The target is a BAG domain-containing protein from Bryopsida.

Target sequence: MSGRNSALEAPASTVLAATIIQAHWRGSVLRRTSPLEKLQIIHQVRQDLKDHIQVLADAAQFEKLCADPKERLRWSECAMTLLLRLDSIQGAHAYVRDVRKVTSKEVIAFQEIIDSTAKDASSDVIRRALKSTLTMFRNMDHILER

Starting minibinder: MDLEEFQKKFAEFTEKVRKSDKSIAEKYNALIKWLDEYGKRHPDLKFVIQLAKLMFEHAYMKAVAHILLEKLEEEE

The predicted pose of the binder on its target:
């Protein structure tokens, strides 16, 4: 329907031009991964972080983390992998970058938990904090809705 | 003990905020303010409070980003 152009009184040439611009823009977005697809990548990283916390909240796994430097190294490398996945996102819209930044802070906080278990400090307090974190993860999205 | 008390009071406050007729931004600000005040009274919970604040910031930024980016995609 090229007869409906003009962005204003809808002359046909304007409608056609808008269609062509939208097609070129869509092709560009596909080549660079859309902002919503980048948010999905960040979501997957956060789900993996949640799964890691779930494993370490188990008493036997937590005791292993506290006792074994090789186990602490393994988990720290898992956390580093999450950070590298976040850092690989390029060309992100400003809103996507804000979400990535907060997710990175969450992964860094997880690394600090791992490092804290190497000290002779209150291991039980740290484990209970991990379990509390899992409970809070479950409900956060719902709190901000109706 | 202090952690369990925090969890109980946090759950009560968050439910109150969830049921309120506030906007998403007002709910977020109320939750952050509450966590900051609680942390001032209980410095031994610094780590837990910091993590809770990060988790709320994440949920808020994600919700805002989804809404705004979906609107941009629809305009195309």
């Amino acid at each position: 329907m090229s007869g409906r152009n003009s962005a204003l009184e809808a002359p046909a040439s304007t409608v056609l031009a808008a269609t062509i611009i939208q097609a070129h823009w869509r092709g560009s977005v596909l080549r660079r991964t859309s902002p919503l697809e980048k948010l999905q990548i960040i979501h997957q990283v956060r789900q993996d972080l949640k799964d890691h916390i779930q494993v370490l909240a188990d008493a036997a796994q937590f005791e292993k983390l506290c006792a074994d430097p090789k186990e602490r190294l393994r988990w720290s490398e898992c956390a580093m992998t999450l950070l590298l996945r976040l850092d690989s996102i390029q060309g992100a819209h400003a809103y996507v970058r804000d979400v990535r930044k907060v997710t990175s802070k969450e992964v860094i906080a997880f690394q600090e938990i791992i490092d804290s278990t190497a000290k002779d400090a209150s291991s039980d307090v740290i484990r209970r904090a991990l379990k509390s974190t899992l409970t809070m993860f479950r409900n956060m999205d719902h709190i901000l809705e109706r | 003990m202090d952690l369990e008390e925090f969890q109980k009071k946090f759950a009560e406050f968050t439910e109150k905020v969830r049921k309120s007729d506030k906007s998403i931004a007002e709910k977020y600000n109320a939750l952050i303010k509450w966590l900051d005040e609680y942390g001032k009274r209980h410095p031994d919970l610094k780590f837990v409070i910091q993590l809770a604040k990060l988790m709320f910031e994440h949920a808020y930024m994600k919700a805002v980003a989804h809404i705004l980016l979906e609107k941009l995609e629809e305009e195309e």

All structures and binding effects described here come from computer prediction, not laboratory measurement.

The first mutant carries E73P, in the binder's third helix. The starting design has no reliable pose, so E73 has no known partner. The mutant is predicted to bind about the same and still finds no definite placement. The starting design remains the parent, the best sequence so far.

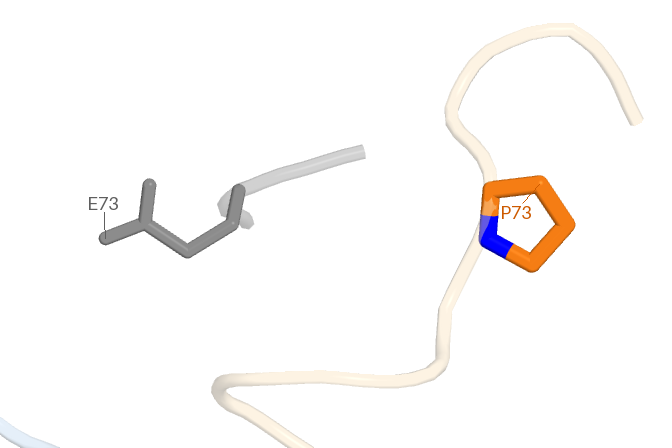
E73P, with the old binder overlaid on the new pose, the old side chain gray and the new one orange; target residues, blue in close-ups, are too distant to appear. Throughout, dashed lines are the polar contacts of just the one model drawn; a bond that most other predictions lack is treated as absent in the text.

Next come I24V in helix 2 and F47E and L51Y in helix 3, none with assignable contacts. This combination makes a worse predicted binder and is dropped. With the pose still uncertain, there are no contacts to explain why.

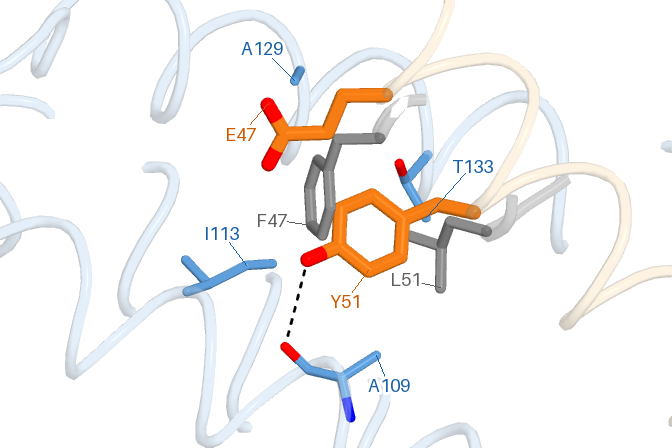
L51Y and F47E, with target residues A109, I113, A129 and T133.

K27N replaces a helix 2 lysine whose partners are likewise unknown. Predicted affinity stays about level. The shorter, neutral side chain does not settle the pose, and the parent stands.

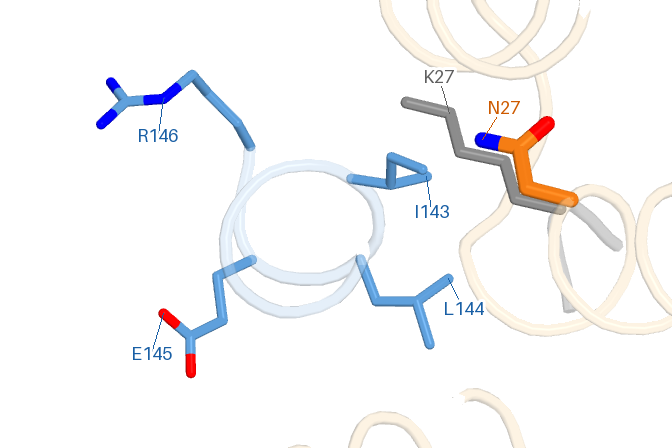
K27N, with target residues I143, L144, E145 and R146.

A11I in helix 1 and M55I in helix 3 alter the same unplaced parent. The model has this mutant binding better, and it becomes the parent. A credible pose appears: I55 rests against the target's M136, F137 and M140, while I11 grazes T135 and N139. A branched hydrocarbon plausibly suits that greasy patch, though neither substitution is tested alone.

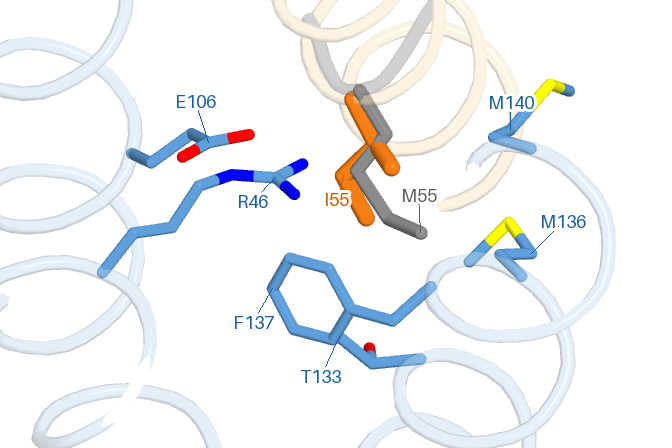
M55I, with target residues including M136, F137 and M140.

L51M changes a helix 3 leucine lying against the target's T133 and M136. The result is a better predicted binder, which is kept. M51 now meets the target's E106, binder F47 and V48 reach A129, and binder K27 hydrogen-bonds to the backbone of E145. Methionine's flexibility may let the surrounding surfaces fit more closely.

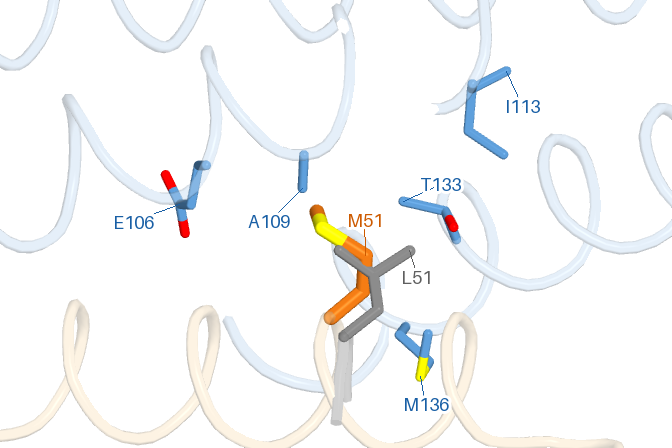
L51M, with target residues including E106, T133 and M136.

K62L, L69S and E73F all fall in helix 3. In the parent, K62 hydrogen-bonds to the target's H43, L69 sits among P35, L36, H93 and Y95, and E73 brushes L36. Predicted affinity drops steeply, and the mutant is discarded. No reliable pose survives. Putting a small polar serine in a largely hydrophobic site is a likely cause, but the other substitutions may contribute.

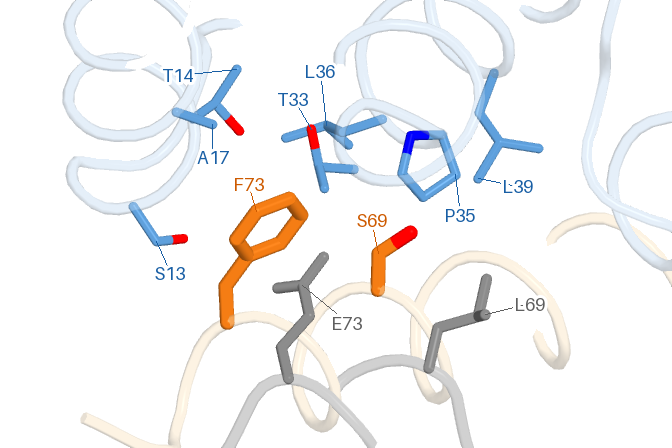
L69S and E73F, with target residues including P35, L36 and L39.

F10W and R18S in helix 1 come with H66M in helix 3. F10 lies against the target's M136 and M140, R18 against H142 and I143, and H66 against L39. This mutant is expected to bind worse, so the parent stays. W10 retains only M140, S18 and M66 hardly reach I143 and L39, and the hydrogen bonds from binder K27 and K62 disappear. The loss seems spread across the interface.

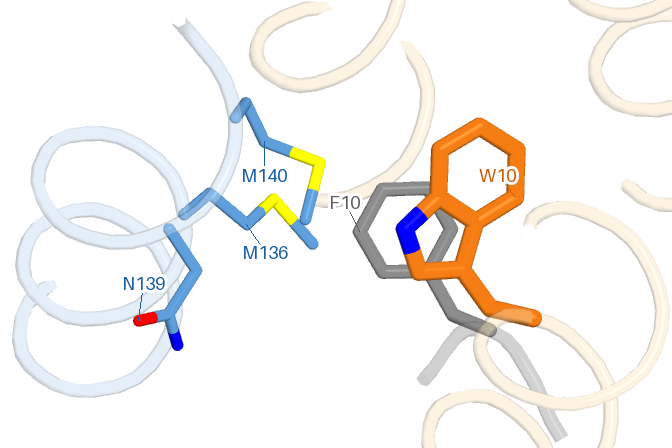
F10W, with target residues M136, N139 and M140.

The next mutant combines I24T, M61R and K62T. I24 contacts the target's L144, M61 contacts V99, and K62 bonds to H43. The prediction is a better binder, and all three are carried forward. T24 keeps L144 and adds a hydrogen bond to its backbone, R61 keeps V99, and binder A65 gains L39. T62 only skims V99, so the H43 bond appears dispensable. The new backbone bond may help, but its share is not isolated.

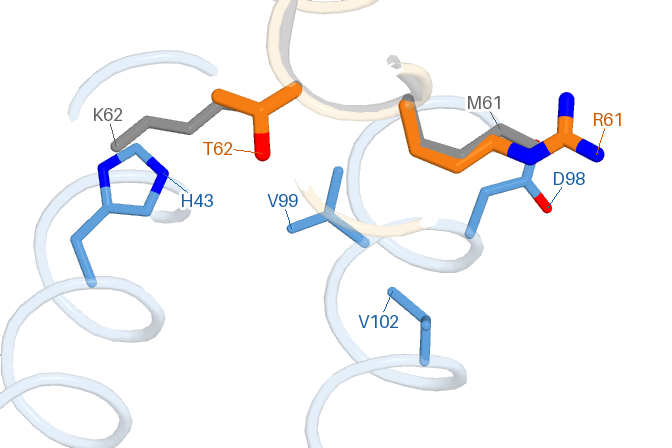
M61R and K62T, with target residues H43, D98, V99 and V102.

K27G removes a side chain that leans on the target's L144. Computed affinity falls sharply, and the substitution is rejected. G27 holds no lasting contact, the pose shifts, and binder F10 loses M140. Lysine's long hydrocarbon stem probably supports this edge of the interface, and glycine may also loosen helix 2.

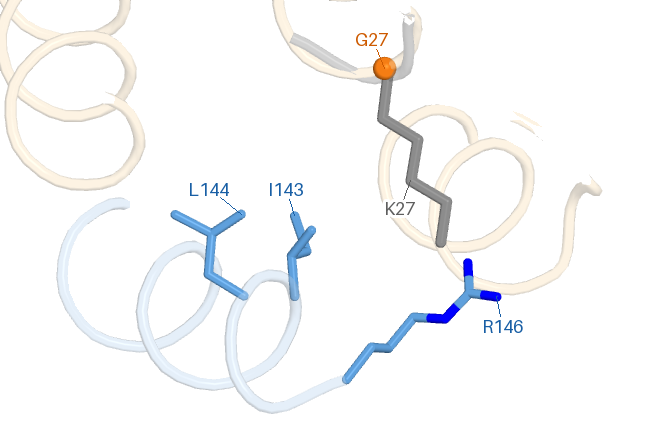
K27G, with target residues I143, L144 and R146.

I55H and E57F replace the binder's contacts with the target's M136, F137 and M140, and with V102, respectively. The pair is predicted to bind far worse and is set aside. The model can no longer place the binder with confidence. A polar histidine in the hydrophobic patch is the natural suspect, although F57 cannot be cleared.

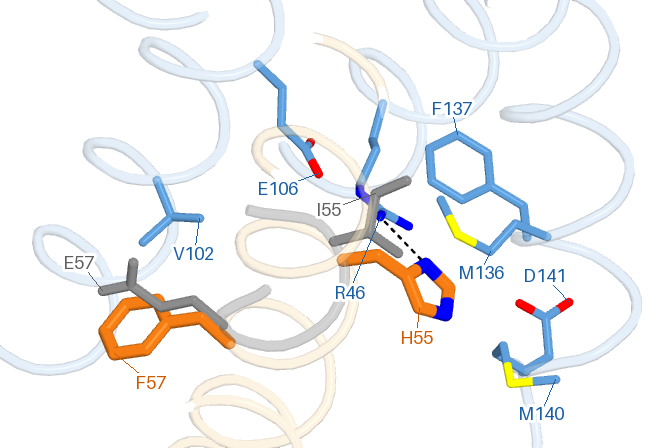
I55H and E57F, with target residues including V102, M136, F137 and M140.

Q50F changes a helix 3 glutamine that only grazes the target's A109 and E112. There is little change in predicted binding, and the parent stays. F50 merely brushes A109, suggesting that a large ring has little to bury at this rim position.

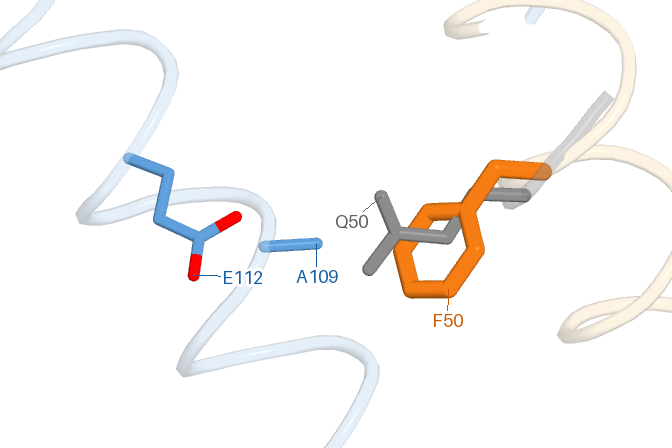
Q50F, with target residues A109 and E112.

L54E alters a helix 3 leucine resting along the target's K105 and E106. Predicted affinity goes down, so leucine is retained. E54 keeps K105 but loses E106, despite new contacts from binder Q7, H58 and L69. Leucine can cover the hydrocarbon stems of both charged residues, whereas glutamate is probably repelled by E106.

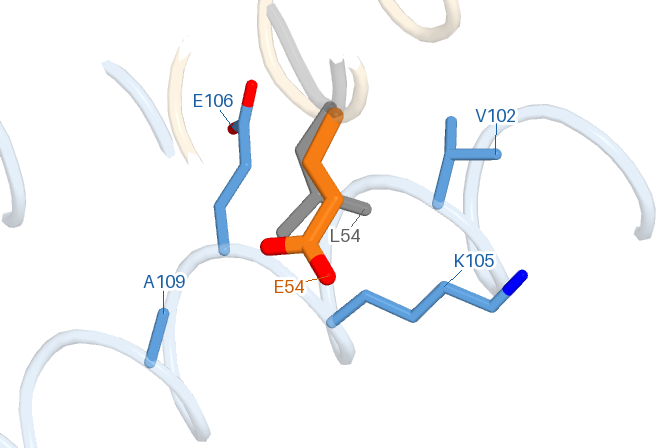
L54E, with target residues V102, K105, E106 and A109.

R18I, L54W and T62Q follow. R18 touches the target's I143, L54 spans K105 and E106, and T62 skims V99. This mutant is modelled as binding far worse and is dropped. I18 keeps I143, Q62 makes only glancing contacts, and W54 trades E106 for A109. Binder F6 and L31 gain partners, but F10, R61 and H66 lose theirs. Tryptophan's bulk may disturb the fit, and both replacements of L54 give up E106, though here three changes are confounded.

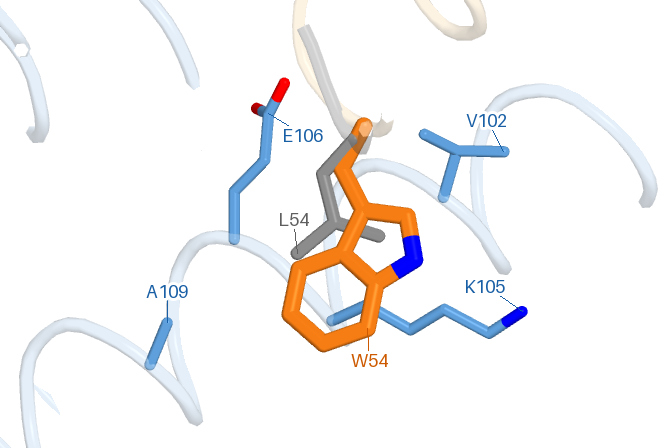
L54W, with target residues V102, K105, E106 and A109.

A52G trims a helix 3 alanine that presses against the target's M136. It yields a better predicted binder and becomes the parent. G52 scarcely touches M136, but in helix 1, binder F6 gains M136, Q7 gains S132 and F10 gains N139. Glycine usually destabilizes helices, yet removing the methyl group here may let helix 1 settle against the target.

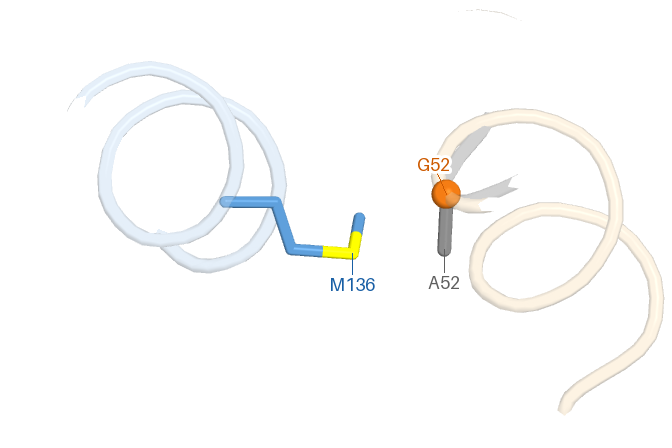
A52G, with target residue M136.

E76N changes the binder's C-terminal residue, which has no consistent target contact. Predicted affinity holds roughly steady, and the parent is unchanged. N76 finds no partner either, as expected of a loose end.

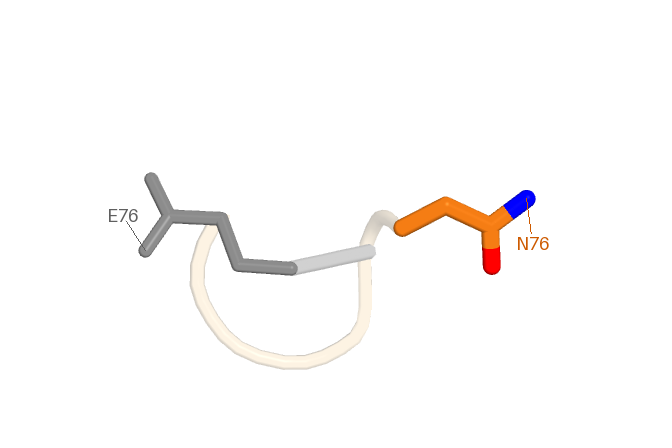
E76N, with no target residue near enough to be drawn.

E70I replaces a helix 3 glutamate touching the target's L36. The mutant is predicted to bind about as well and is not adopted. I70 makes no stable contact, and binder L69 and L72 lose Y95 and H93. Binder Q7 exchanges its S132 contact for a hydrogen bond to T135, so gains and losses may cancel.

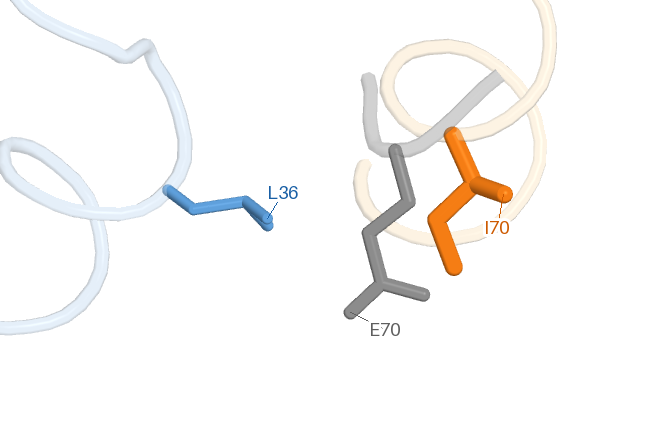
E70I, with target residue L36.

E15Q, W34F and F47H change one residue in each helix, none in steady contact with the target in this parent. Together they make a worse predicted binder, which is discarded. Q15 and F34 remain out of contact, and H47 brushes the target's I113 and S116. Binder M51 gains A109, while T14 loses a hydrogen bond to N139. That loss or altered packing within the binder could be responsible, but the contacts do not decide it.

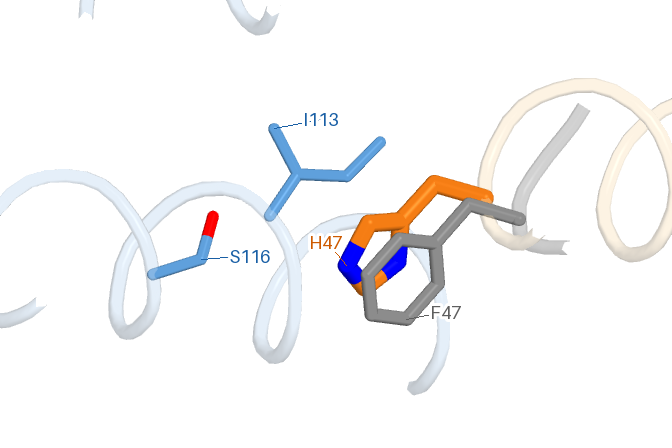
F47H, with target residues I113 and S116.

E12A, F56A and L69F come next. E12 has no regular partner, F56 covers the target's M140, I143 and L144, and L69 sits among P35, L36, H93 and Y95. Predicted affinity goes up, and the mutant is kept. A12 stays out of contact, A56 retains only M140, and F69 meets P35, L36 and V96. Binder V17, A59 and V64 gain I143, L144 and Y95, respectively, while T24, L31 and A65 each lose a contact. Shrinking position 56 may let neighbors close in as the ring at 69 fills its hydrophobic site, but neither effect is isolated.

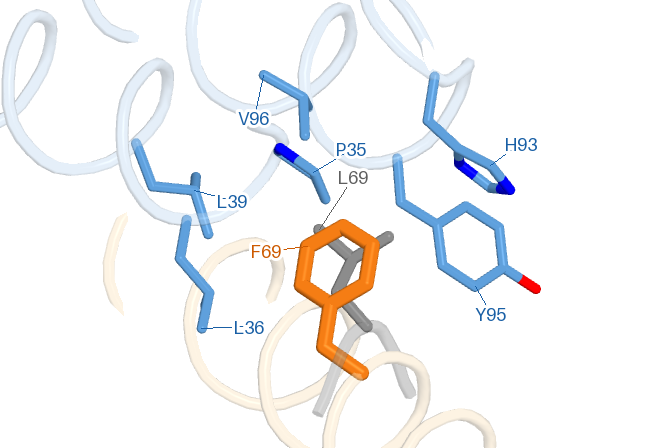
L69F, with target residues P35, L36, L39, H93, Y95 and V96.

This mutant is the best overall, with a confidently modelled interface and far better predicted binding than the start. It carries A11I, E12A, I24T, L51M, A52G, M55I, F56A, M61R, K62T and L69F.

Final sequence: MDLEEFQKKFIAFTEKVRKSDKSTAEKYNALIKWLDEYGKRHPDLKFVIQMGKLIAEHAYRTAVAHILFEKLEEEE

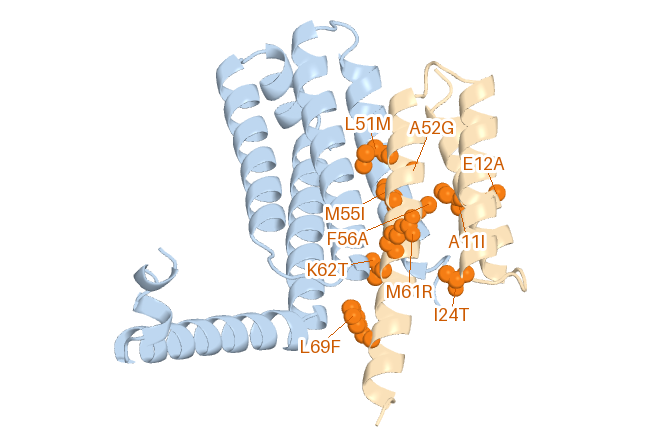
The final complex, with the target pale blue, the binder pale orange and the side chains that differ from the start as orange spheres.

The predictions favor a largely hydrophobic interface led by binder helix 3. At its center, the target's M136, F137 and M140 take isoleucine at 55, flanked by flexible methionine at 51 and aromatic F6 and F10. Glycine is favored at 52, and alanine is accommodated at 56. Nearby, binder F47 and V48 cover the target's A129, while T14, V17, R18, K27, L31 and A59 gather around I143 and L144. At the far end, the target's P35, L36 and V96 suit a large hydrophobe at 69.

Between these patches, the model favors leucine at 54 along the target's K105 and E106. Polar contacts complete the modelled interface: binder H58 hydrogen-bonds to the target's R46 and T103, and E70 forms a salt bridge with R146.

The predictions argue against glycine at 27 and glutamate at 54. Less certainly, because they come with other substitutions, they also disfavor polar residues at 47, 55 and 69 and tryptophan at 10 or 54. The changes tried at the rim position 50 and at the C-terminus bring no predicted gain.